Mutating a minibinder against urease subunit beta

The target was urease subunit beta from Marinomonas sp.: MIPGEIQVAEGVIELNVGRKTVKIRVENTGDRPVQIGSHYHFYEVNPALSFDRELTKGFRLNIASGTAVRFEPGQGREVELVEYAGTKTIYGFRGEVMGKLVGAE

The starting design was a 75-residue minibinder: PSREEMLRLFVDVESKFNEGAELLRRFKNGGEKRKRKIFPTFLMEFNAFAEDHGEPEVTEEEYEDFYQLFKRVVQ

The two are predicted to dock like this:
């Protein structure tokens, strides 16, 4: 068996295979459509989208790469998110994403 | 594809959707302090994009060089 259930030191992460996923209900309370690409950090999406935002730090949409989900004005729907893999230590994910990760200030 | 080619593809995808396009705009229009605050988010997203395409992640040792490349590509 090849798959990385067991690998060298890096395999510690792979021994916990499967990334966390979370399903959340998102509502667009604004008057304009919002499109969110598959790799966009969900915590940082437009404030017009209402959802349990704290659950989404370090998560992105669990959809095909290069695609997006569109929320029409007033639309609410459930989406599934997936945790970003393995890169946290490089960016100093500091145990928390800033109130808005990119420090809008 | 080269690292720069992967980055240009990433930026193209990011710019297609209004949330990504807005973040790119904020990066481009911001001063150095603002760019450096925003950049870690792009790096996290890029590494996910690269992984999905079977390409190497940007490492900690590559961070500064990649930041300069990123500025050049998105200017």
């Amino acid at each position: 068996m090849i798959p990385g259930e067991i690998q060298v030191a890096e395999g510690v992460i792979e021994l916990n295979v499967g990334r966390k996923t979370v399903k959340i209900r998102v509502e667009n309370t604004g008057d304009r459509p919002v499109q969110i690409g598959s790799h966009y950090h969900f915590y940082e999406v437009n404030p017009a989208l209402s959802f349990d935002r704290e659950l989404t730090k370090g998560f992105r949409l669990n959809i095909a790469s290069g695609t997006a989900v569109r929320f029409e004005p007033g639309q609410g729907r459930e989406v599934e998110l997936v945790e970003y893999a393995g890169t946290k230590t490089i960016y100093g994910f500091r145990g928390e994403v800033m109130g808005k990760l990119v420090g809008a200030e | 594809p080269s690292r720069e080619e992967m980055l240009r593809l990433f930026v193209d995808v990011e710019s297609k959707f209004n949330e990504g396009a807005e973040l790119l705009r904020r990066f481009k229009n911001g001063g150095e302090k603002r760019k450096r605050k925003i950049f870690p988010t792009f790096l996290m997203e890029f590494n996910a994009f690269a992984e999905d395409h079977g390409e190497p992640e940007v490492t900690e040792e590559e961070y500064e060089d990649f930041y300069q490349l990123f500025k050049r590509v998105v200017q």

All structures and outcomes described here were computed, and none was measured experimentally.

Round 1 put Arg26Phe in helix 2 and Pro40Trp in helix 3 of the starting design, and predicted affinity fell sharply. Neither original residue had a steady contact with the target, and the mutant could not be placed with confidence. The new aromatics may have been too bulky, but the contacts offered no explanation. The starting design remained the incumbent.

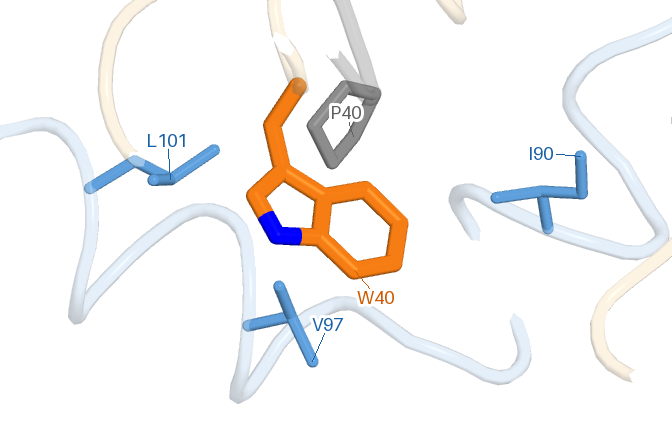
Pro40Trp with target Ile90, Val97 and Leu101, showing the old side chain in gray, the new one in orange and target residues in blue. Here and below, any dashes link polar atoms that lie close in one sampled model; the text counts only contacts that most of the models share.

Round 2 tried Phe49Asn in helix 3, which was predicted to destabilize the complex severely. The phenylalanine had rested against target His39, and with asparagine no reliable binding mode emerged. A small polar amide was probably a poor substitute for that nonpolar surface.

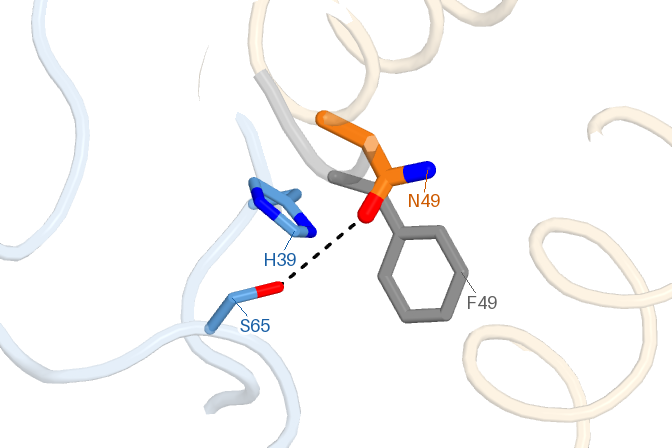
Phe49Asn beside target His39 and Ser65.

In round 3, Phe49Leu left predicted affinity about level and was not kept. Leucine only grazed target Ser65, but the binder shifted so that its Phe10, Val13 and Glu14 reached target His39, while its Asp52 lost a hydrogen bond to that histidine. Set beside asparagine, this suggested that position 49 needed hydrophobic character more than an aromatic ring.

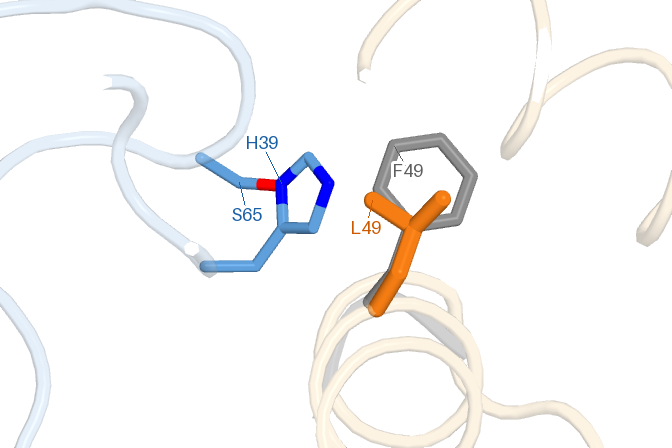
Phe49Leu beside target His39 and Ser65.

Round 4 made Glu19Trp in helix 2, and the calculation strongly disfavored it. The glutamate had nestled among target Val34, Ile36, Tyr40 and Asn46, hydrogen bonding to Asn46 and pairing its backbone with that of target Gln35. The mutant had no dependable placement, plausibly because a rigid indole could not fit this close, partly polar site.

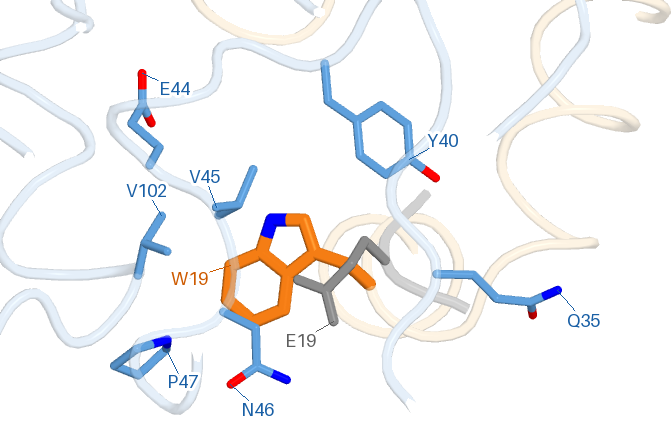
Glu19Trp among target residues including Gln35, Tyr40 and Asn46.

Phe17Leu, in the loop between helices 1 and 2, came in round 5 and was predicted to diminish binding greatly. The ring had lain across target Gln35, Gly37, Thr67 and Ala68, and leucine gave no convincing complex. A flat ring suits the shallow surface that small residues present, and this version of the binder apparently depended on it.

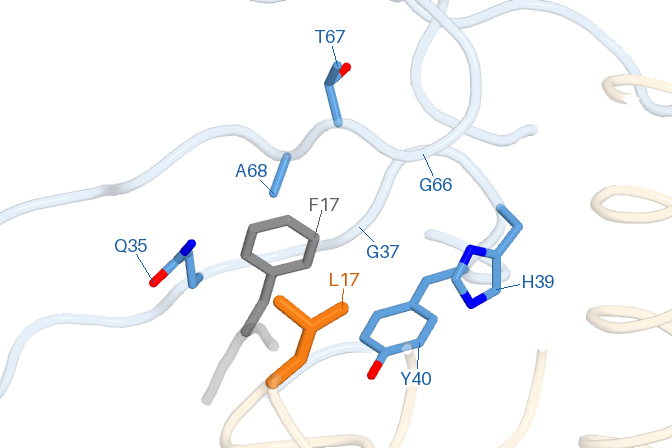
Phe17Leu facing target residues including Gln35, Gly37, Thr67 and Ala68.

Round 6 combined Met44Lys and Glu51Tyr in helix 3 with Glu60Trp in helix 4, and predicted affinity dropped steeply. Binder Met44 had packed against target His41 and Tyr84, and binder Glu51 had formed a salt bridge with target Arg19; position 60 had no steady partner. The new arrangement was uncertain. Charging a packing residue or removing the salt bridge could each have hurt, but neither was tested alone.

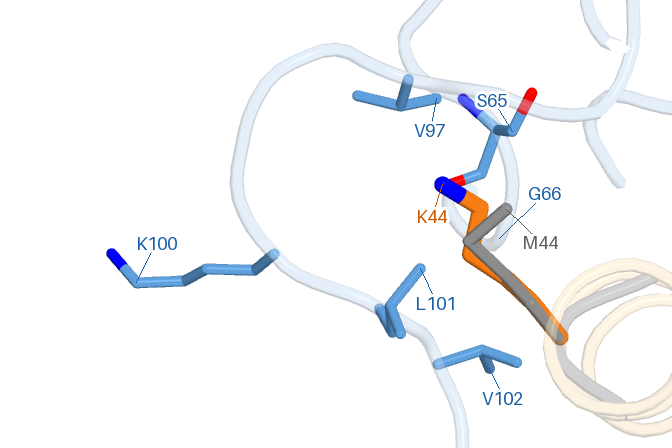
Met44Lys, with the old binder laid onto the new pose, near target residues including Ser65, Val97 and Leu101.

Round 7 brought Arg3Ile and Met6Glu into helix 1, with essentially no effect on predicted binding. Neither position engaged the target steadily before or after. The binder shifted, its Glu19 gaining a salt bridge to target Arg94 as its Thr41 let go of target Glu44. The starting design stayed the incumbent.

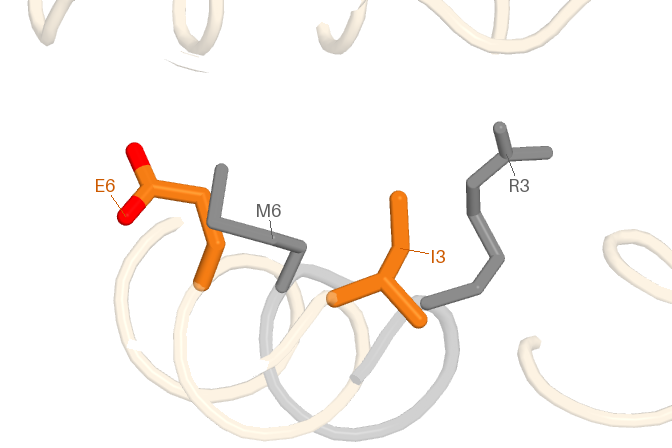
Arg3Ile and Met6Glu, with no target residue close enough to draw.

Round 8 paired Asn18Thr in helix 2 with Lys37Arg in helix 3, and together they were predicted to boost binding greatly. The asparagine had hydrogen bonded to the backbone of target Pro33 and Gln35. Threonine concentrated on Gln35, adding a hydrogen bond between the two main chains. Position 37 went from brushing target Gly103 and Glu105 to brushing Glu96. Binder Val13 also met target Gly66, while binder Glu19 lost its bond to the side chain of target Asn46. The branched threonine may have steadied the backbone pairing, although the mutations were never separated. Both were carried forward in the new incumbent.

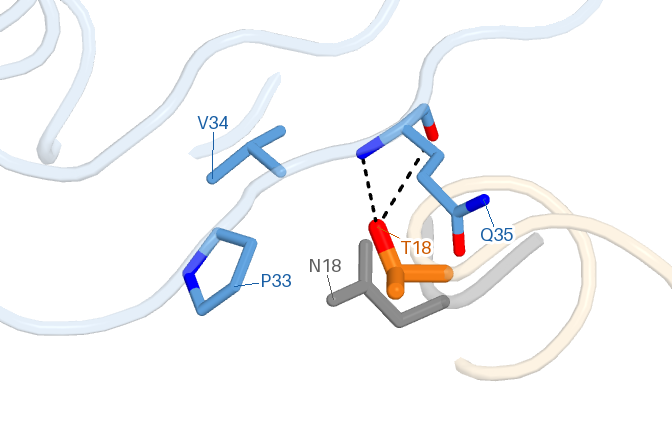
Asn18Thr alongside target Pro33, Val34 and Gln35.

In round 9, Met6Gln in helix 1 and Leu23Arg in helix 2 hardly moved predicted affinity. Position 6 still had no steady partner. Arginine preserved the leucine's packing against target Tyr40, reached target Val102 and formed a salt bridge with target Glu44. The cost of stripping water from those charges may have offset their attraction, and the incumbent stood.

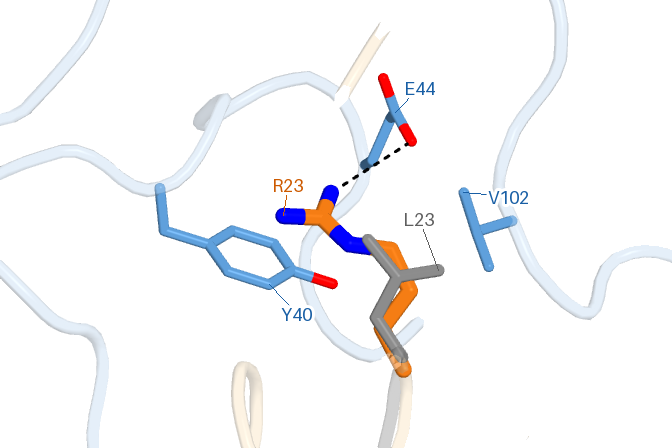
Leu23Arg with target Tyr40, Glu44 and Val102.

Round 10 introduced Glu14Gln in helix 1 and Thr18Met in helix 2, a pair heavily disfavored by the calculation. Position 14 only skimmed target His39 and Tyr40 in either form. Methionine still touched target Gln35, but the threonine's hydrogen bonds were gone, and as the binder shifted its Glu45 came off target His39. Losing the backbone pairing seemed the likelier cause, though Glu14Gln could have contributed.

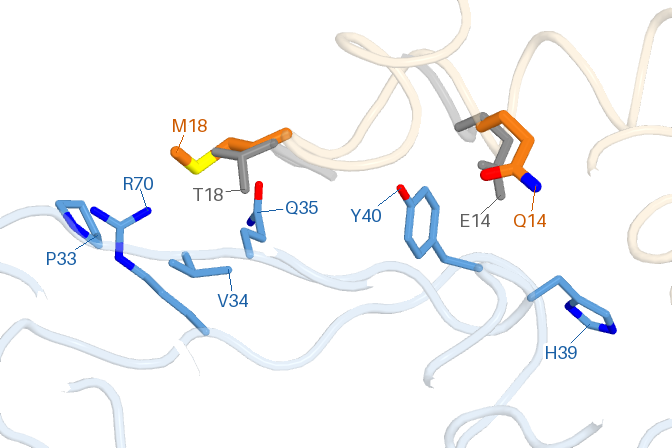
Thr18Met and Glu14Gln with target residues including Gln35, His39 and Tyr40.

With Val13Gln in helix 1, round 11 saw predicted affinity rise slightly. Valine had simply leaned on target Gly66. Glutamine kept that contact and hydrogen bonded to the Gly66 backbone and to target His39, while binder Leu43 lost touch with target Phe93. The longer polar side chain presumably helped by reaching groups that valine could not, and this design became the incumbent.

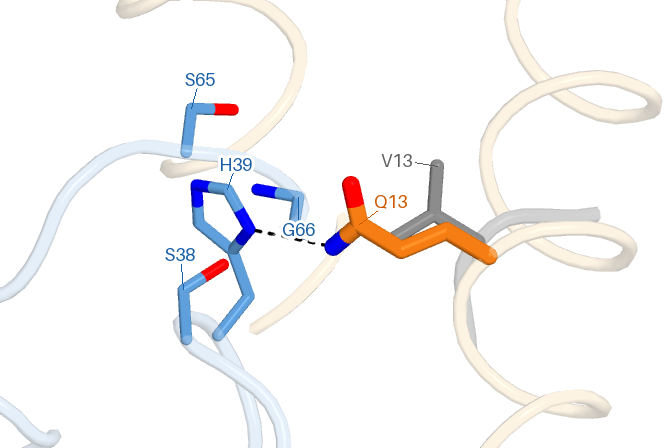
Val13Gln near target Ser38, His39, Ser65 and Gly66.

Round 12 combined Met6Gln, Gln13Thr and Leu23Arg, and was predicted to stabilize the complex a little further. Threonine gave up the glutamine's hydrogen bonds but stayed against target Gly66, and position 6 remained outside the interface. Binder Arg23 added a hydrogen bond to target Tyr40 and a salt bridge to target Glu44. In helix 3, binder Ala48 gained target Arg60, and binder Asp52 bonded to target Ser65. Since the other two mutations had been neutral in round 9, the threonine may have mattered, though its own contacts did not show why. All three entered the incumbent.

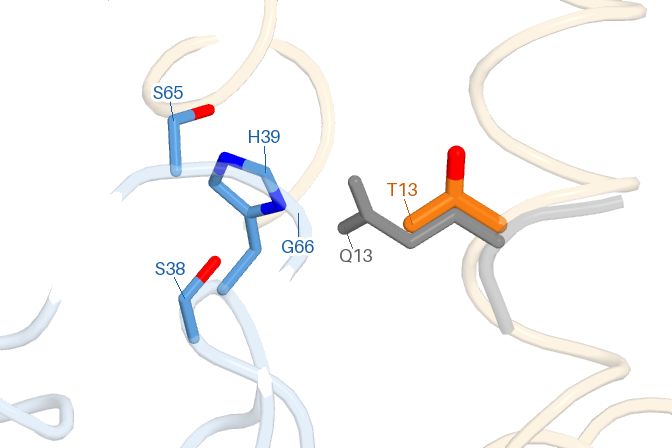
Gln13Thr near target Ser38, His39, Ser65 and Gly66.

Round 13 made Glu19Met in helix 2 with Met44Thr and Ala48Leu in helix 3, and predicted affinity plunged. Binder Glu19 had filled the site by target Tyr40 and Asn46, while binder Met44 and Ala48 had both bordered target Tyr84. No trustworthy complex was obtained. Lost polarity at 19, shorter reach at 44 or crowding at 48 could each have been responsible.

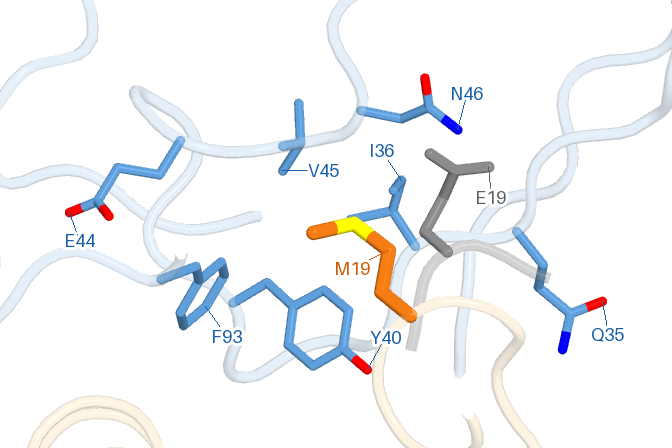
Glu19Met among target residues including Gln35, Ile36, Tyr40 and Asn46.

In round 14, the calculation was indifferent to Phe17Thr in the loop plus Arg36Ile in helix 3, and neither was retained. Of the target patch under the ring, threonine touched only Gln35, and position 36 had no steady contact either way. Helix 3 picked up target Val97, Leu101 and Ala104, which may have compensated. In this setting the phenylalanine appeared dispensable.

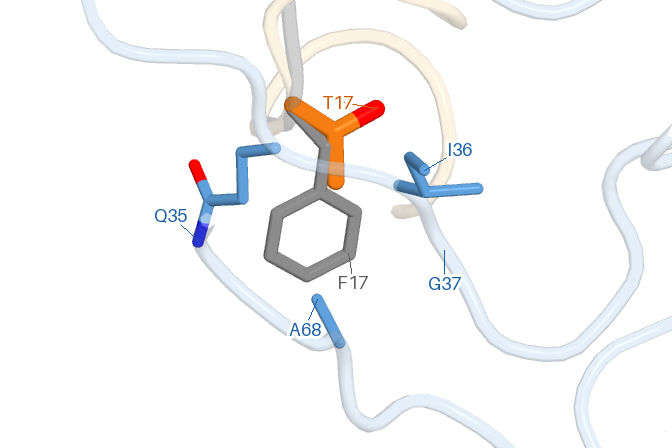
Phe17Thr, with the old binder laid onto the new pose, near target Gln35, Ile36, Gly37 and Ala68.

Round 15 tested Arg23Leu, Glu57Gln in the loop after helix 3, and Asp65Ser in helix 4; predicted binding held steady. Leucine kept the packing on target Tyr40 without the arginine's polar bonds. Position 57 went from glancing contact to resting on target Thr89, and position 65 stayed unengaged. New packing elsewhere, including binder Met44 on target Val102, brought no net advantage, so the incumbent stayed.

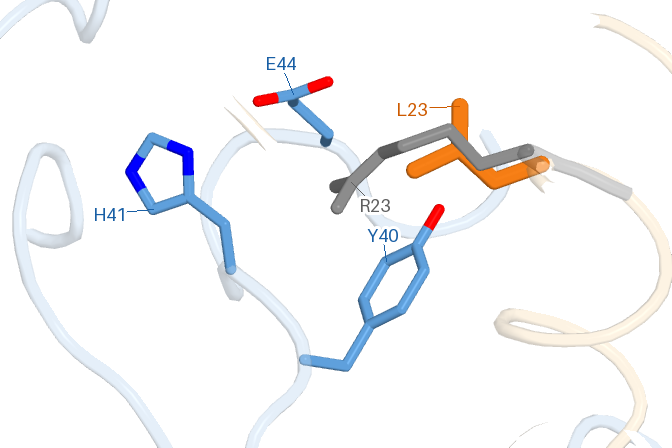
Arg23Leu with target Tyr40, His41 and Glu44.

Lys16Arg, at the end of helix 1, was neither favored nor disfavored in round 16. Both positively charged side chains made only passing contact with target Gln35, as suited a peripheral position. The binder shifted to meet target Thr87, Lys88 and Gly92, but the mutation was not adopted.

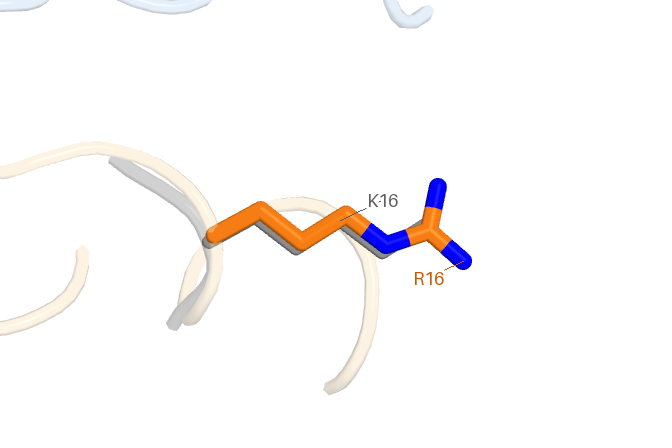
Lys16Arg, with no target residue near enough to draw.

Round 17 joined Phe17Leu to Ala48Ser, and predicted affinity stayed near that of the incumbent, which was kept. Leucine covered less of the target than the ring had, touching Gln35 and Ala68. Serine remained against target Tyr84 and hydrogen bonded to target His39 and Arg60 in a shifted complex. Phe17Leu had been very costly in round 5, so either the serine compensated or the mutations acquired since had made the ring less necessary.

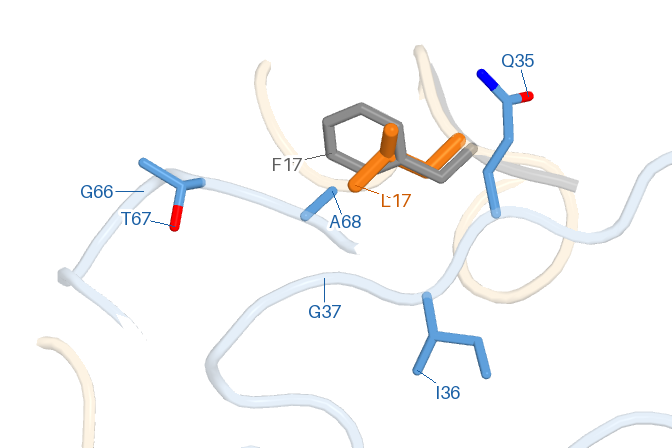
Phe17Leu facing target residues including Gln35, Gly37, Gly66 and Ala68.

Round 18 placed Glu60Asn in helix 4 without appreciably altering the predicted stability of the complex. Glutamate had just grazed target Gly92 and Phe93, and asparagine did likewise with target Ile90, Phe93 and Arg94. Helix 3 gained contacts with target Tyr91 and Leu101. The charge at position 60 seemed unimportant, and the mutation was left behind.

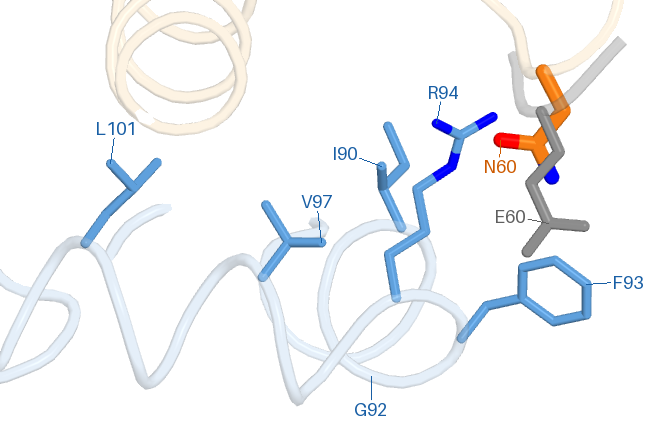
Glu60Asn near target residues including Ile90, Phe93 and Arg94.

Round 19 made Arg23Leu alone, and predicted affinity was about unchanged. Leucine again lay against target Tyr40, losing the hydrogen bond to it and the salt bridge to target Glu44, while binder Arg26 and Arg37 found target Glu105. In agreement with rounds 9 and 15, the polar bonds at position 23 appeared to add little overall.

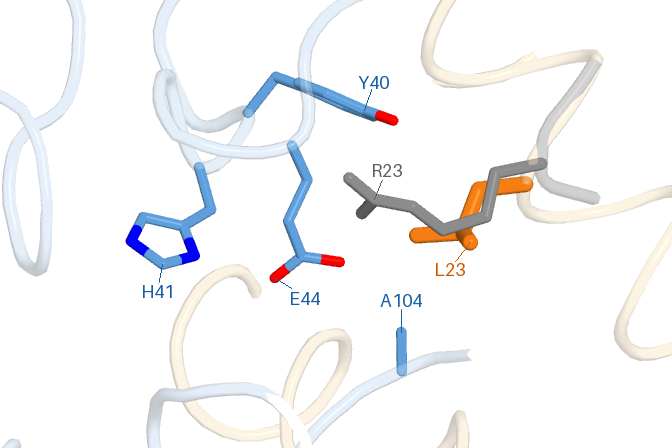
Arg23Leu with target Tyr40, His41, Glu44 and Ala104.

The best design overall was therefore that of round 12, which differed from the start by Met6Gln, Val13Thr, Asn18Thr, Leu23Arg and Lys37Arg. Its interface was modelled with confidence, and its predicted binding was far better than that of the starting design.

Its sequence was: PSREEQLRLFVDTESKFTEGAERLRRFKNGGEKRKRRIFPTFLMEFNAFAEDHGEPEVTEEEYEDFYQLFKRVVQ

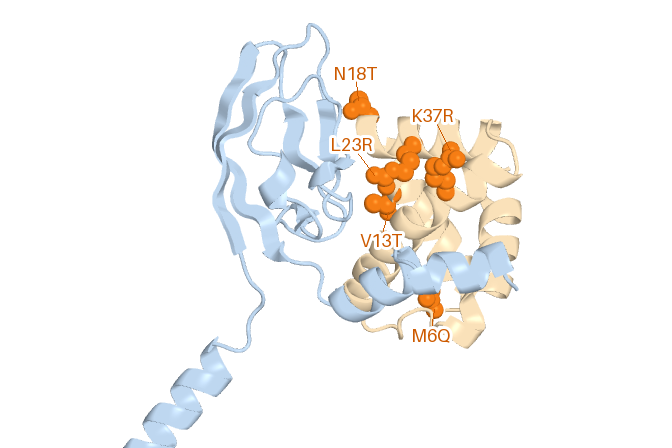
The whole final complex, with the target in pale blue, the binder in pale orange and the side chains that differ from the start as orange spheres.

Taken together, the predictions favored a binder that paired the backbone of its positions 18 and 19 with the target strand at Gln35. They preferred threonine at 18, which arrived with Arg37 in the only large gain, and glutamate at 19, fitted against target Tyr40 and Asn46. Helix 3 carried much of the remaining interface, with a hydrophobic residue at 49, Glu45 by target His39 to His41, Met44 and a small residue at 48 against target Tyr84, and the acidic Glu51 and Asp52 opposite target Arg19 and Arg60. Of these helix 3 positions, only 49 was tested by itself.

The calculations accepted leucine or arginine at binder position 23 against target Tyr40, and leaned slightly toward designs with glutamine or threonine at 13. Phenylalanine was the safest choice at 17, where smaller residues were tolerated only in later combinations. They disfavored asparagine at 49 and tryptophan at 19, along with combinations that put methionine at 18 or 19, replaced Met44, or set large aromatics at 26 and 40. Extra contacts toward the target's C-terminal end came and went without raising predicted affinity.